Researcher: The target is a bacterial BspA family leucine-rich repeat surface protein.

Target sequence: MYKMGTKKKVGFALLAIMVFNLSSSYADSQHKYFPKTREELKAFVQDESINLGEIDTSAITDMAKLFEGSTRQDFSGIESWDTCKVKYMDNIFYSAESFNQPLDKWNTSSVKYIQEMFYGAESFNQSLDSWNVKNVLDMRDIFGSSPLQNNPPKWYKE

Starting minibinder: MITLAEALATLAEIREARRRALAGAGGRLGREEAEAEFRRRRSRLWFEVRETGNDDDLERFSAAMR

In silico complex, binder last:
Amino acid sequence: MYKMGTKKKVGFALLAIMVFNLSSSYADSQHKYFPKTREELKAFVQDESINLGEIDTSAITDMAKLFEGSTRQDFSGIESWDTCKVKYMDNIFYSAESFNQPLDKWNTSSVKYIQEMFYGAESFNQSLDSWNVKNVLDMRDIFGSSPLQNNPPKWYKE
Amino acid sequence: MITLAEALATLAEIREARRRALAGAGGRLGREEAEAEFRRRRSRLWFEVRETGNDDDLERFSAAMR
Repeated sequence: MYKMGTKKKVGFALLAIMVFNLSSSYADSQHKYFPKTREELKAFVQDESINLGEIDTSAITDMAKLFEGSTRQDFSGIESWDTCKVKYMDNIFYSAESFNQPLDKWNTSSVKYIQEMFYGAESFNQSLDSWNVKNVLDMRDIFGSSPLQNNPPKWYKE
Repeated sequence: MITLAEALATLAEIREARRRALAGAGGRLGREEAEAEFRRRRSRLWFEVRETGNDDDLERFSAAMR
């Protein structure tokens, strides 16, 4: 009788420890690359064998042109990038013709420049209505030659 | 390194070149070519100003482009 109760308690504790360890290990294995500069980040994103979710972007302030003209086919993982310190997103997806990942969870509150961000991103058709653009100083030509050209987010001003 | 004054002067020249090219355009394709050239020159100029690392100059230049 007591062995059964003890084993159940140990089993629950082991399961909780295993779930916690798996979550902790999963979080660690999700990030394998820790760029500190735009140039380091660009080198990682140009390696198409790297899943973008393996990159910890929390130190990055400049993402300008990061995917300019990119022929990458798999952008999975970019949705979860930490953008809280990013100031420059100008031209980040300029002519990235296949790009179409949701970016609604990106924190844009520090971003100052987004001009031409999706110019020529011919496949991009995701909602950006959630973006906080309070600090944006330049949003020229964001959506030219893209699906959002005729249905821009509510915050977009010409 | 480009100065803010030089960047603003170049922007004015690029705008005038755009205006002249649009006035001389014979149709839609000519207008599209003029606009594409304007965007290309403006974008190159923007990144030249960014390369200076002067955030105040960049902000003033951005305001002039609006």

Modeller: Every structure and binding effect here is computed rather than measured.

Researcher: The starting design is our reference. Its R39 hydrogen-bonds to and lies against target Y119, and its E59 touches target L137. Does it bind better with R39K+E59D?

Modeller: No, it is predicted to bind worse, with no reliable bound arrangement, so the reference stands. Both mutations keep the charge but shorten the side chain, suggesting that reach or shape matters in at least one position.

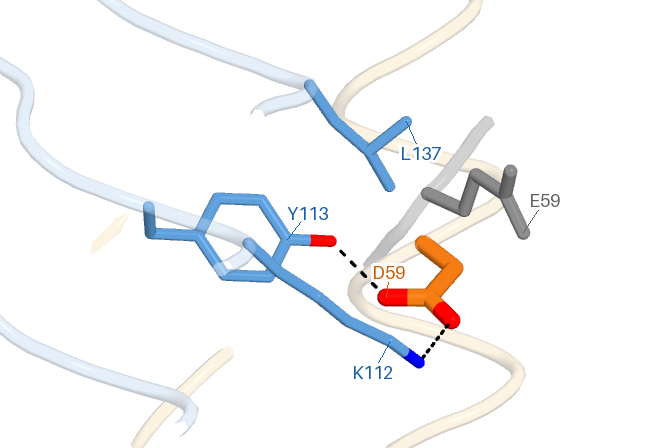
Binder E59D beside target K112, Y113 and L137, with the old side chain gray, the new one orange and target residues blue. Throughout, dashed lines are the polar contacts of just the one model drawn; only those that persist from model to model count as bonds in the text.

Researcher: Binder D55 hydrogen-bonds to target Y88, while binder S62 just grazes target Y113, L137 and D138. True or false: D55W+S62H would outperform the reference.

Modeller: False, it is expected to underperform badly, and its placement is uncertain. Losing the aspartate's hydrogen bond or crowding the interface with either new ring could be responsible.

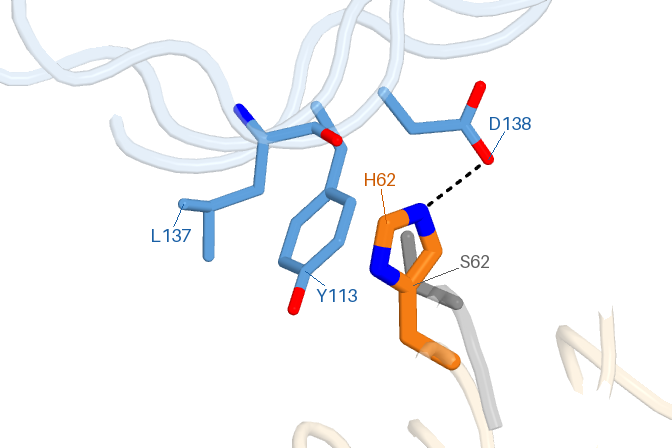
Binder S62H with target Y113, L137 and D138.

Researcher: Binder R50 forms salt bridges with target D62 and D90 and rests against Y88. Binder M65 leans on target R140. How does R50I+M65G look?

Modeller: Very poor; predicted binding deteriorates sharply, and no convincing complex emerges. Isoleucine cannot pair with acids, while glycine removes a side chain and tends to loosen helices, so either mutation could hurt.

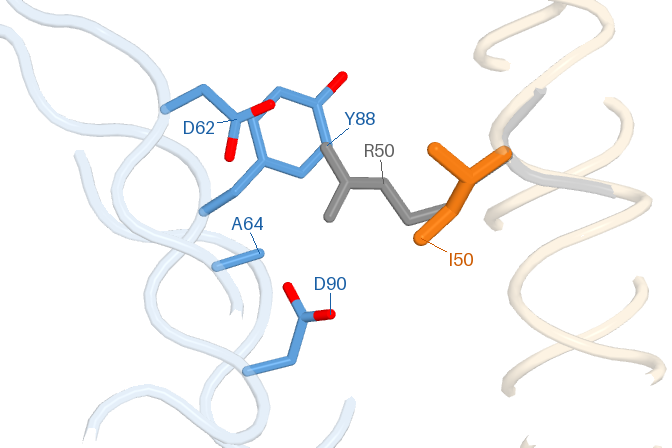
Binder R50I overlaid on the reference pose, with target D62, Y88 and D90.

Researcher: Evaluate R50D alone, replacing that same partner of target D62 and D90: better binder, worse binder, or equivalent?

Modeller: A far worse binder in the prediction, without a dependable pose. A negative charge facing two target aspartates probably turns attraction into repulsion.

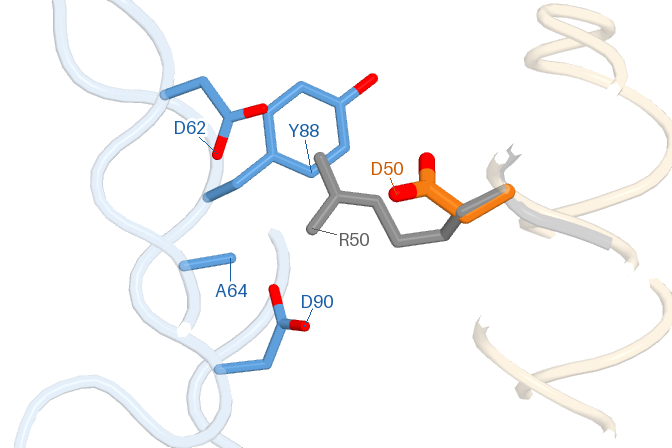
Binder R50D superimposed on the reference pose, near target D62, Y88 and D90.

Researcher: Binder S43 lightly brushes target N91 and E116, and binder F47 sits against target K65 and N91. Pick the word for binding with S43W+F47D: stronger or weaker?

Modeller: Weaker, as modelled, with no trustworthy contacts to inspect. Tryptophan may be too bulky at position 43, or the phenylalanine's packing may be missed; this pair cannot separate the two.

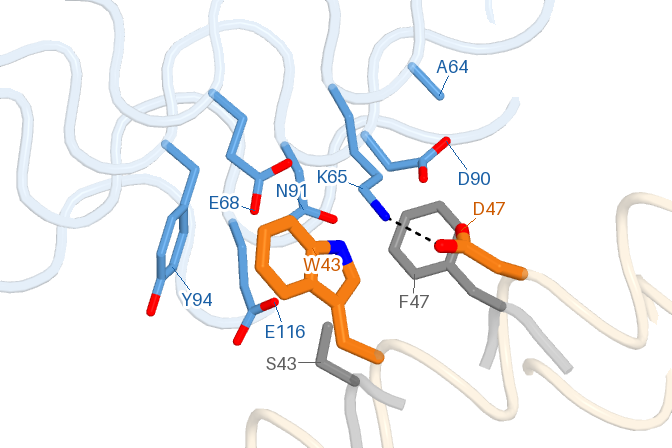
Binder S43W+F47D with target residues including K65, D90, N91 and E116.

Researcher: R50F+D55I replaces the binder's salt bridges to target D62 and D90 and its hydrogen bond to target Y88 with nonpolar side chains. Your verdict: a help, a hindrance, or neither?

Modeller: A major hindrance to predicted binding, leaving the binder's position unresolved. Neither new side chain can supply those polar interactions, which plausibly explains the drop.

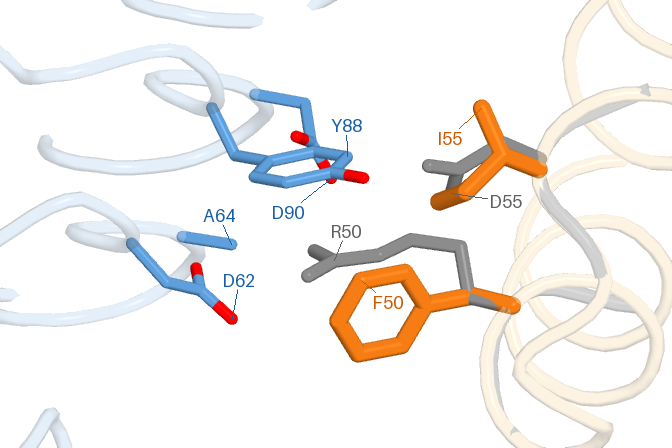
Binder R50F+D55I laid onto the reference pose, with target D62, Y88 and D90.

Researcher: W46, in the binder's second helix, hydrogen-bonds to target D90 and nestles against D90, Y113 and Q115. Does W46M bind better?

Modeller: No, it is computed to bind far worse, with no well-defined complex. Methionine is hydrophobic too, but lacks the broad ring and the NH donor that this site appears to use.

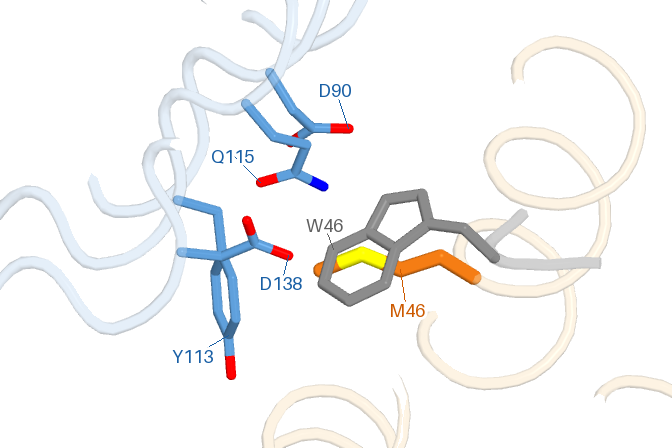
Binder W46M among target D90, Y113, Q115 and D138.

Researcher: L58, in the binder's third helix, touches target Y113, and the binder's terminal R66 hydrogen-bonds to the backbone of target L137. True or false: L58Q+R66Q would outperform the reference.

Modeller: True, it is predicted to bind better and becomes the reference. Binder Q58 lies against target Y88 and hydrogen-bonds to it, while binder Q66 keeps the backbone bond and touches target R140. Binder D55 gains a salt bridge to target K87, and binder W46 trades contact with target Q115 for Y88. A closer fit around that tyrosine may explain the gain, though neither mutation can be credited alone.

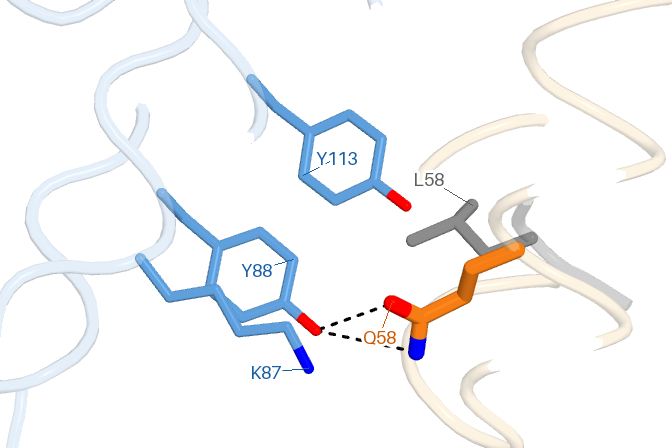
Binder L58Q with target K87, Y88 and Y113.

Researcher: In this reference, binder W46 contacts target Y88 and Y113 and hydrogen-bonds to D90, while binder F47 rests on target A64 and K65. How does W46L+F47W look?

Modeller: Poor; modelled binding falls steeply, and the pose is unreliable. As with W46M, losing the ring and donor at position 46 is a likely cause, although the extra bulk next door may contribute.

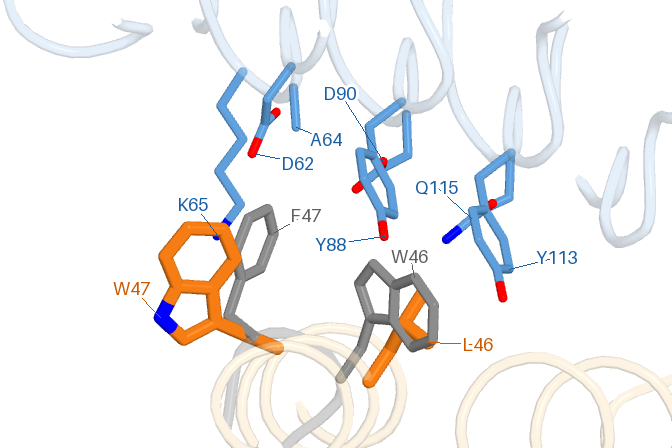
Binder W46L+F47W with target A64, K65, Y88, D90 and Y113.

Researcher: Binder S62 now hydrogen-bonds to target D138. Evaluate S62R: better, worse, or equivalent?

Modeller: Far worse by prediction, with no credible placement. Arginine could in principle pair with the aspartate, but it is probably too long for the space serine occupies.

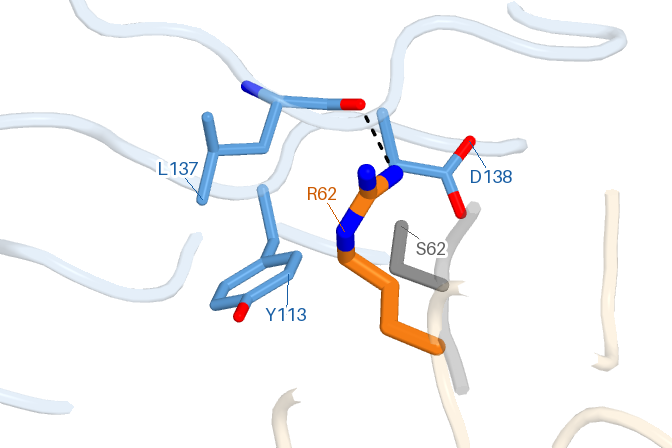
Binder S62R beside target Y113, L137 and D138.

Researcher: Binder R50 still bridges target D62 and D90 alongside Y88. With R50F alone, is binding stronger or weaker?

Modeller: Much weaker, as computed, and the bound geometry is unclear. A ring might lie against the target's tyrosine, but it apparently cannot replace a positive charge between those acids.

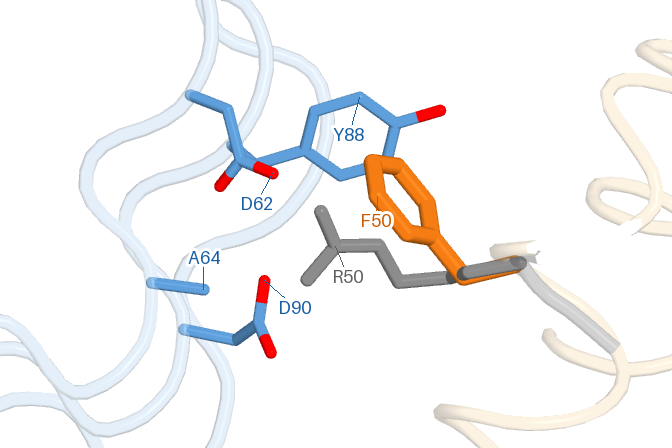
Binder R50F overlaid on the reference pose, with target D62, Y88 and D90.

Researcher: F61, in the binder's third helix, has no consistent contact with the target. Is F61I a help, a hindrance, or neither?

Modeller: A large help to predicted binding, and it joins L58Q+R66Q in the reference. I61 makes no lasting target contact either. Binder Q66 picks up contact with target D138, and binder R42 loses its salt bridge to target E116, which hardly explains the gain. Isoleucine may alter how the binder's own helices fit together, but that is conjecture.

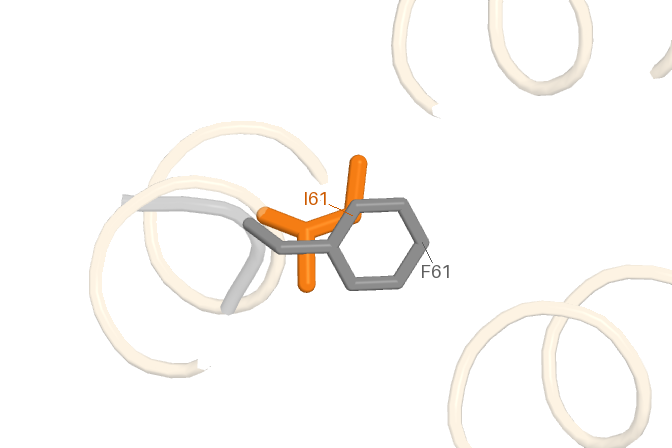
Binder F61I, with no target residue near enough to draw.

Researcher: Does the binder do better with S62N, which replaces the serine hydrogen-bonded to target D138?

Modeller: No, predicted binding is worse, so serine stays. Binder N62 keeps that hydrogen bond and presses against target Y113 and D138. However, packing is lost between binder Q58 and target Y88, and between binder Q66 and target D138. Binder M65 swaps its packing against target R140 for a backbone hydrogen bond. Even a modestly larger residue seems to displace its neighbours.

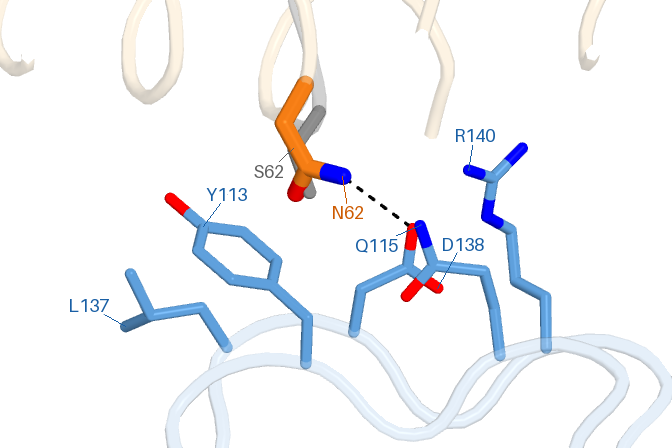
Binder S62N with target Y113, D138 and R140.

Researcher: Binder M65 lies against target R140. True or false: M65R would outperform the reference.

Modeller: False, it is expected to underperform and is not kept. Binder R65 makes a salt bridge with target D138 and a backbone hydrogen bond to R140. Binder R42 regains its bridge to target E116 but stops packing against R140. The hydrogen bonds from binder S62 to target D138 and binder Q66 to target L137 also disappear, and these losses may outweigh the new charge pairs.

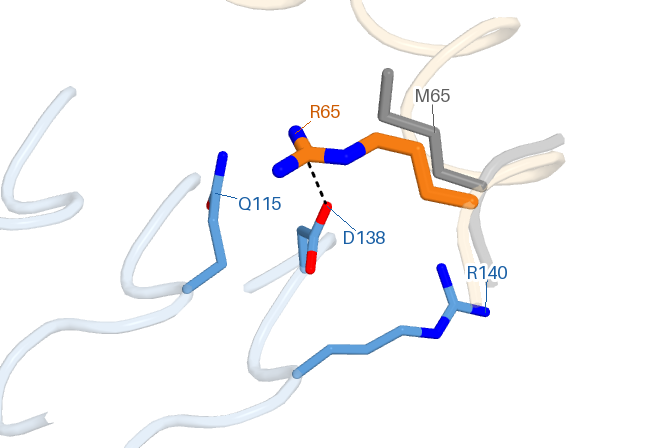
Binder M65R near target Q115, D138 and R140.

Researcher: Binder W46 engages target Y88, D90 and Y113, and binder R50 engages target D62, Y88 and D90. How does W46Y+R50H look?

Modeller: Very poor; computed binding drops heavily, with no settled pose. Tyrosine places its donor differently from tryptophan, and histidine is shorter than arginine and mostly uncharged. Either could disrupt the bonding around target D90.

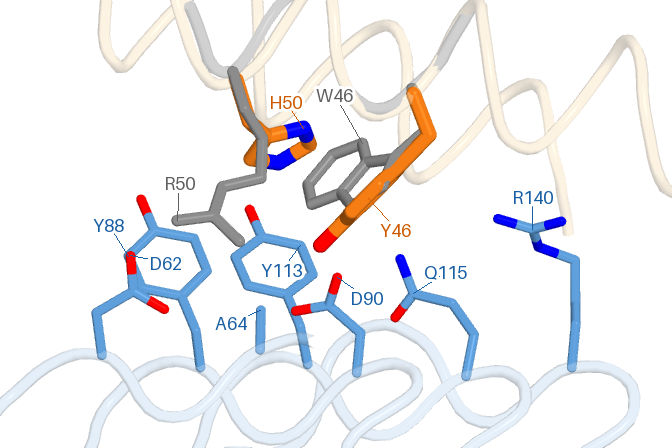
Binder W46Y+R50H laid onto the reference pose, with target D62, Y88, D90 and Y113.

Researcher: Binder F47 touches target A64, K65 and N91. Evaluate F47D alone: better binder, worse binder, or equivalent?

Modeller: A better binder in the prediction, and the new reference. Binder D47 lies against target K65 and forms a salt bridge with it, and binder S43 hydrogen-bonds to the same lysine. Binder R42 recovers its bridge to target E116.

These gains apparently outweigh several costs. Binder D47 sits near the like-charged target D90, binder R50 loses its bridge to that aspartate and nears target R38, and binder M65 no longer rests on target R140. The weaker predicted binding of S43W+F47D may therefore reflect the tryptophan, though that design also lacks the other retained mutations.

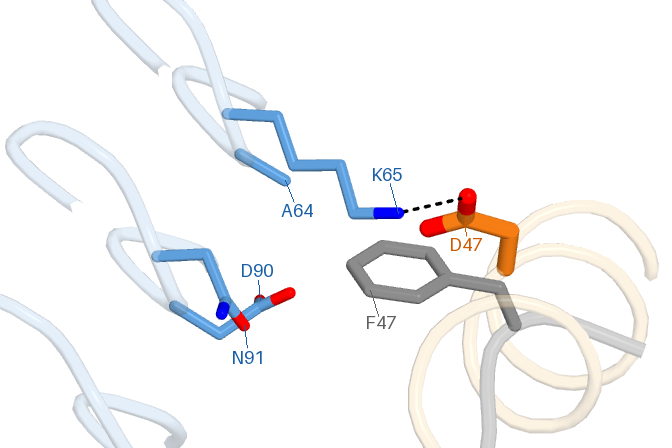
Binder F47D with target A64, K65, D90 and N91.

Researcher: Which design ranks best overall?

Modeller: The one carrying F47D+L58Q+F61I+R66Q, which is predicted to bind far better than the start and has a confidently modelled interface.

Its sequence: MITLAEALATLAEIREARRRALAGAGGRLGREEAEAEFRRRRSRLWDEVRETGNDDDQERISAAMQ

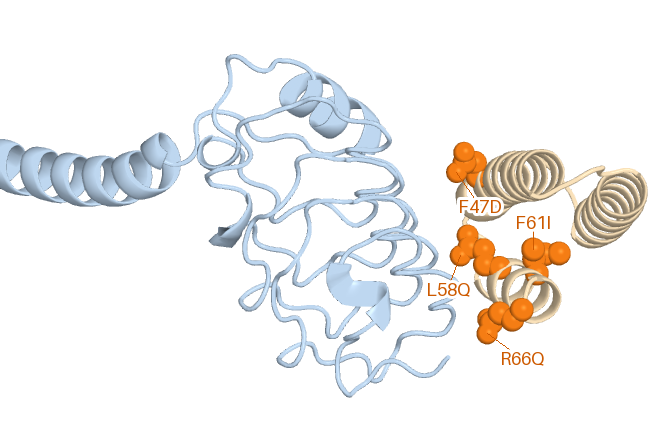
The whole final complex, with the target pale blue, the binder pale orange and the side chains of F47D+L58Q+F61I+R66Q as orange spheres.

Researcher: What does this target want from a binder?

Modeller: On the binder's second helix, the predictions favor tryptophan at 46, lying against target Y88 and Y113 and donating a hydrogen bond to D90, and arginine at 50, reaching target D62. Every design replacing either ranks far worse. They also favor aspartate at 47, which joins binder S43 in holding target K65. Binder R39 meets target Y119 and binder R42 pairs with target E116 and D141, though neither is tested alone.

From the third helix onward, the favored design has acids at 55 and 59 facing target K87 and K112, a small serine at 62 for target D138, and glutamines at 58 and 66 bonding to target Y88 and the L137 backbone. Isoleucine is preferred to phenylalanine at 61, despite making no steady target contact.

The predictions argue against enlarging binder position 62 or putting arginine at 65, even with a target acid nearby. More tentatively, because those mutations come in pairs, they discourage bulk at 43, hydrophobic residues at 55 and shorter side chains at 39 and 59.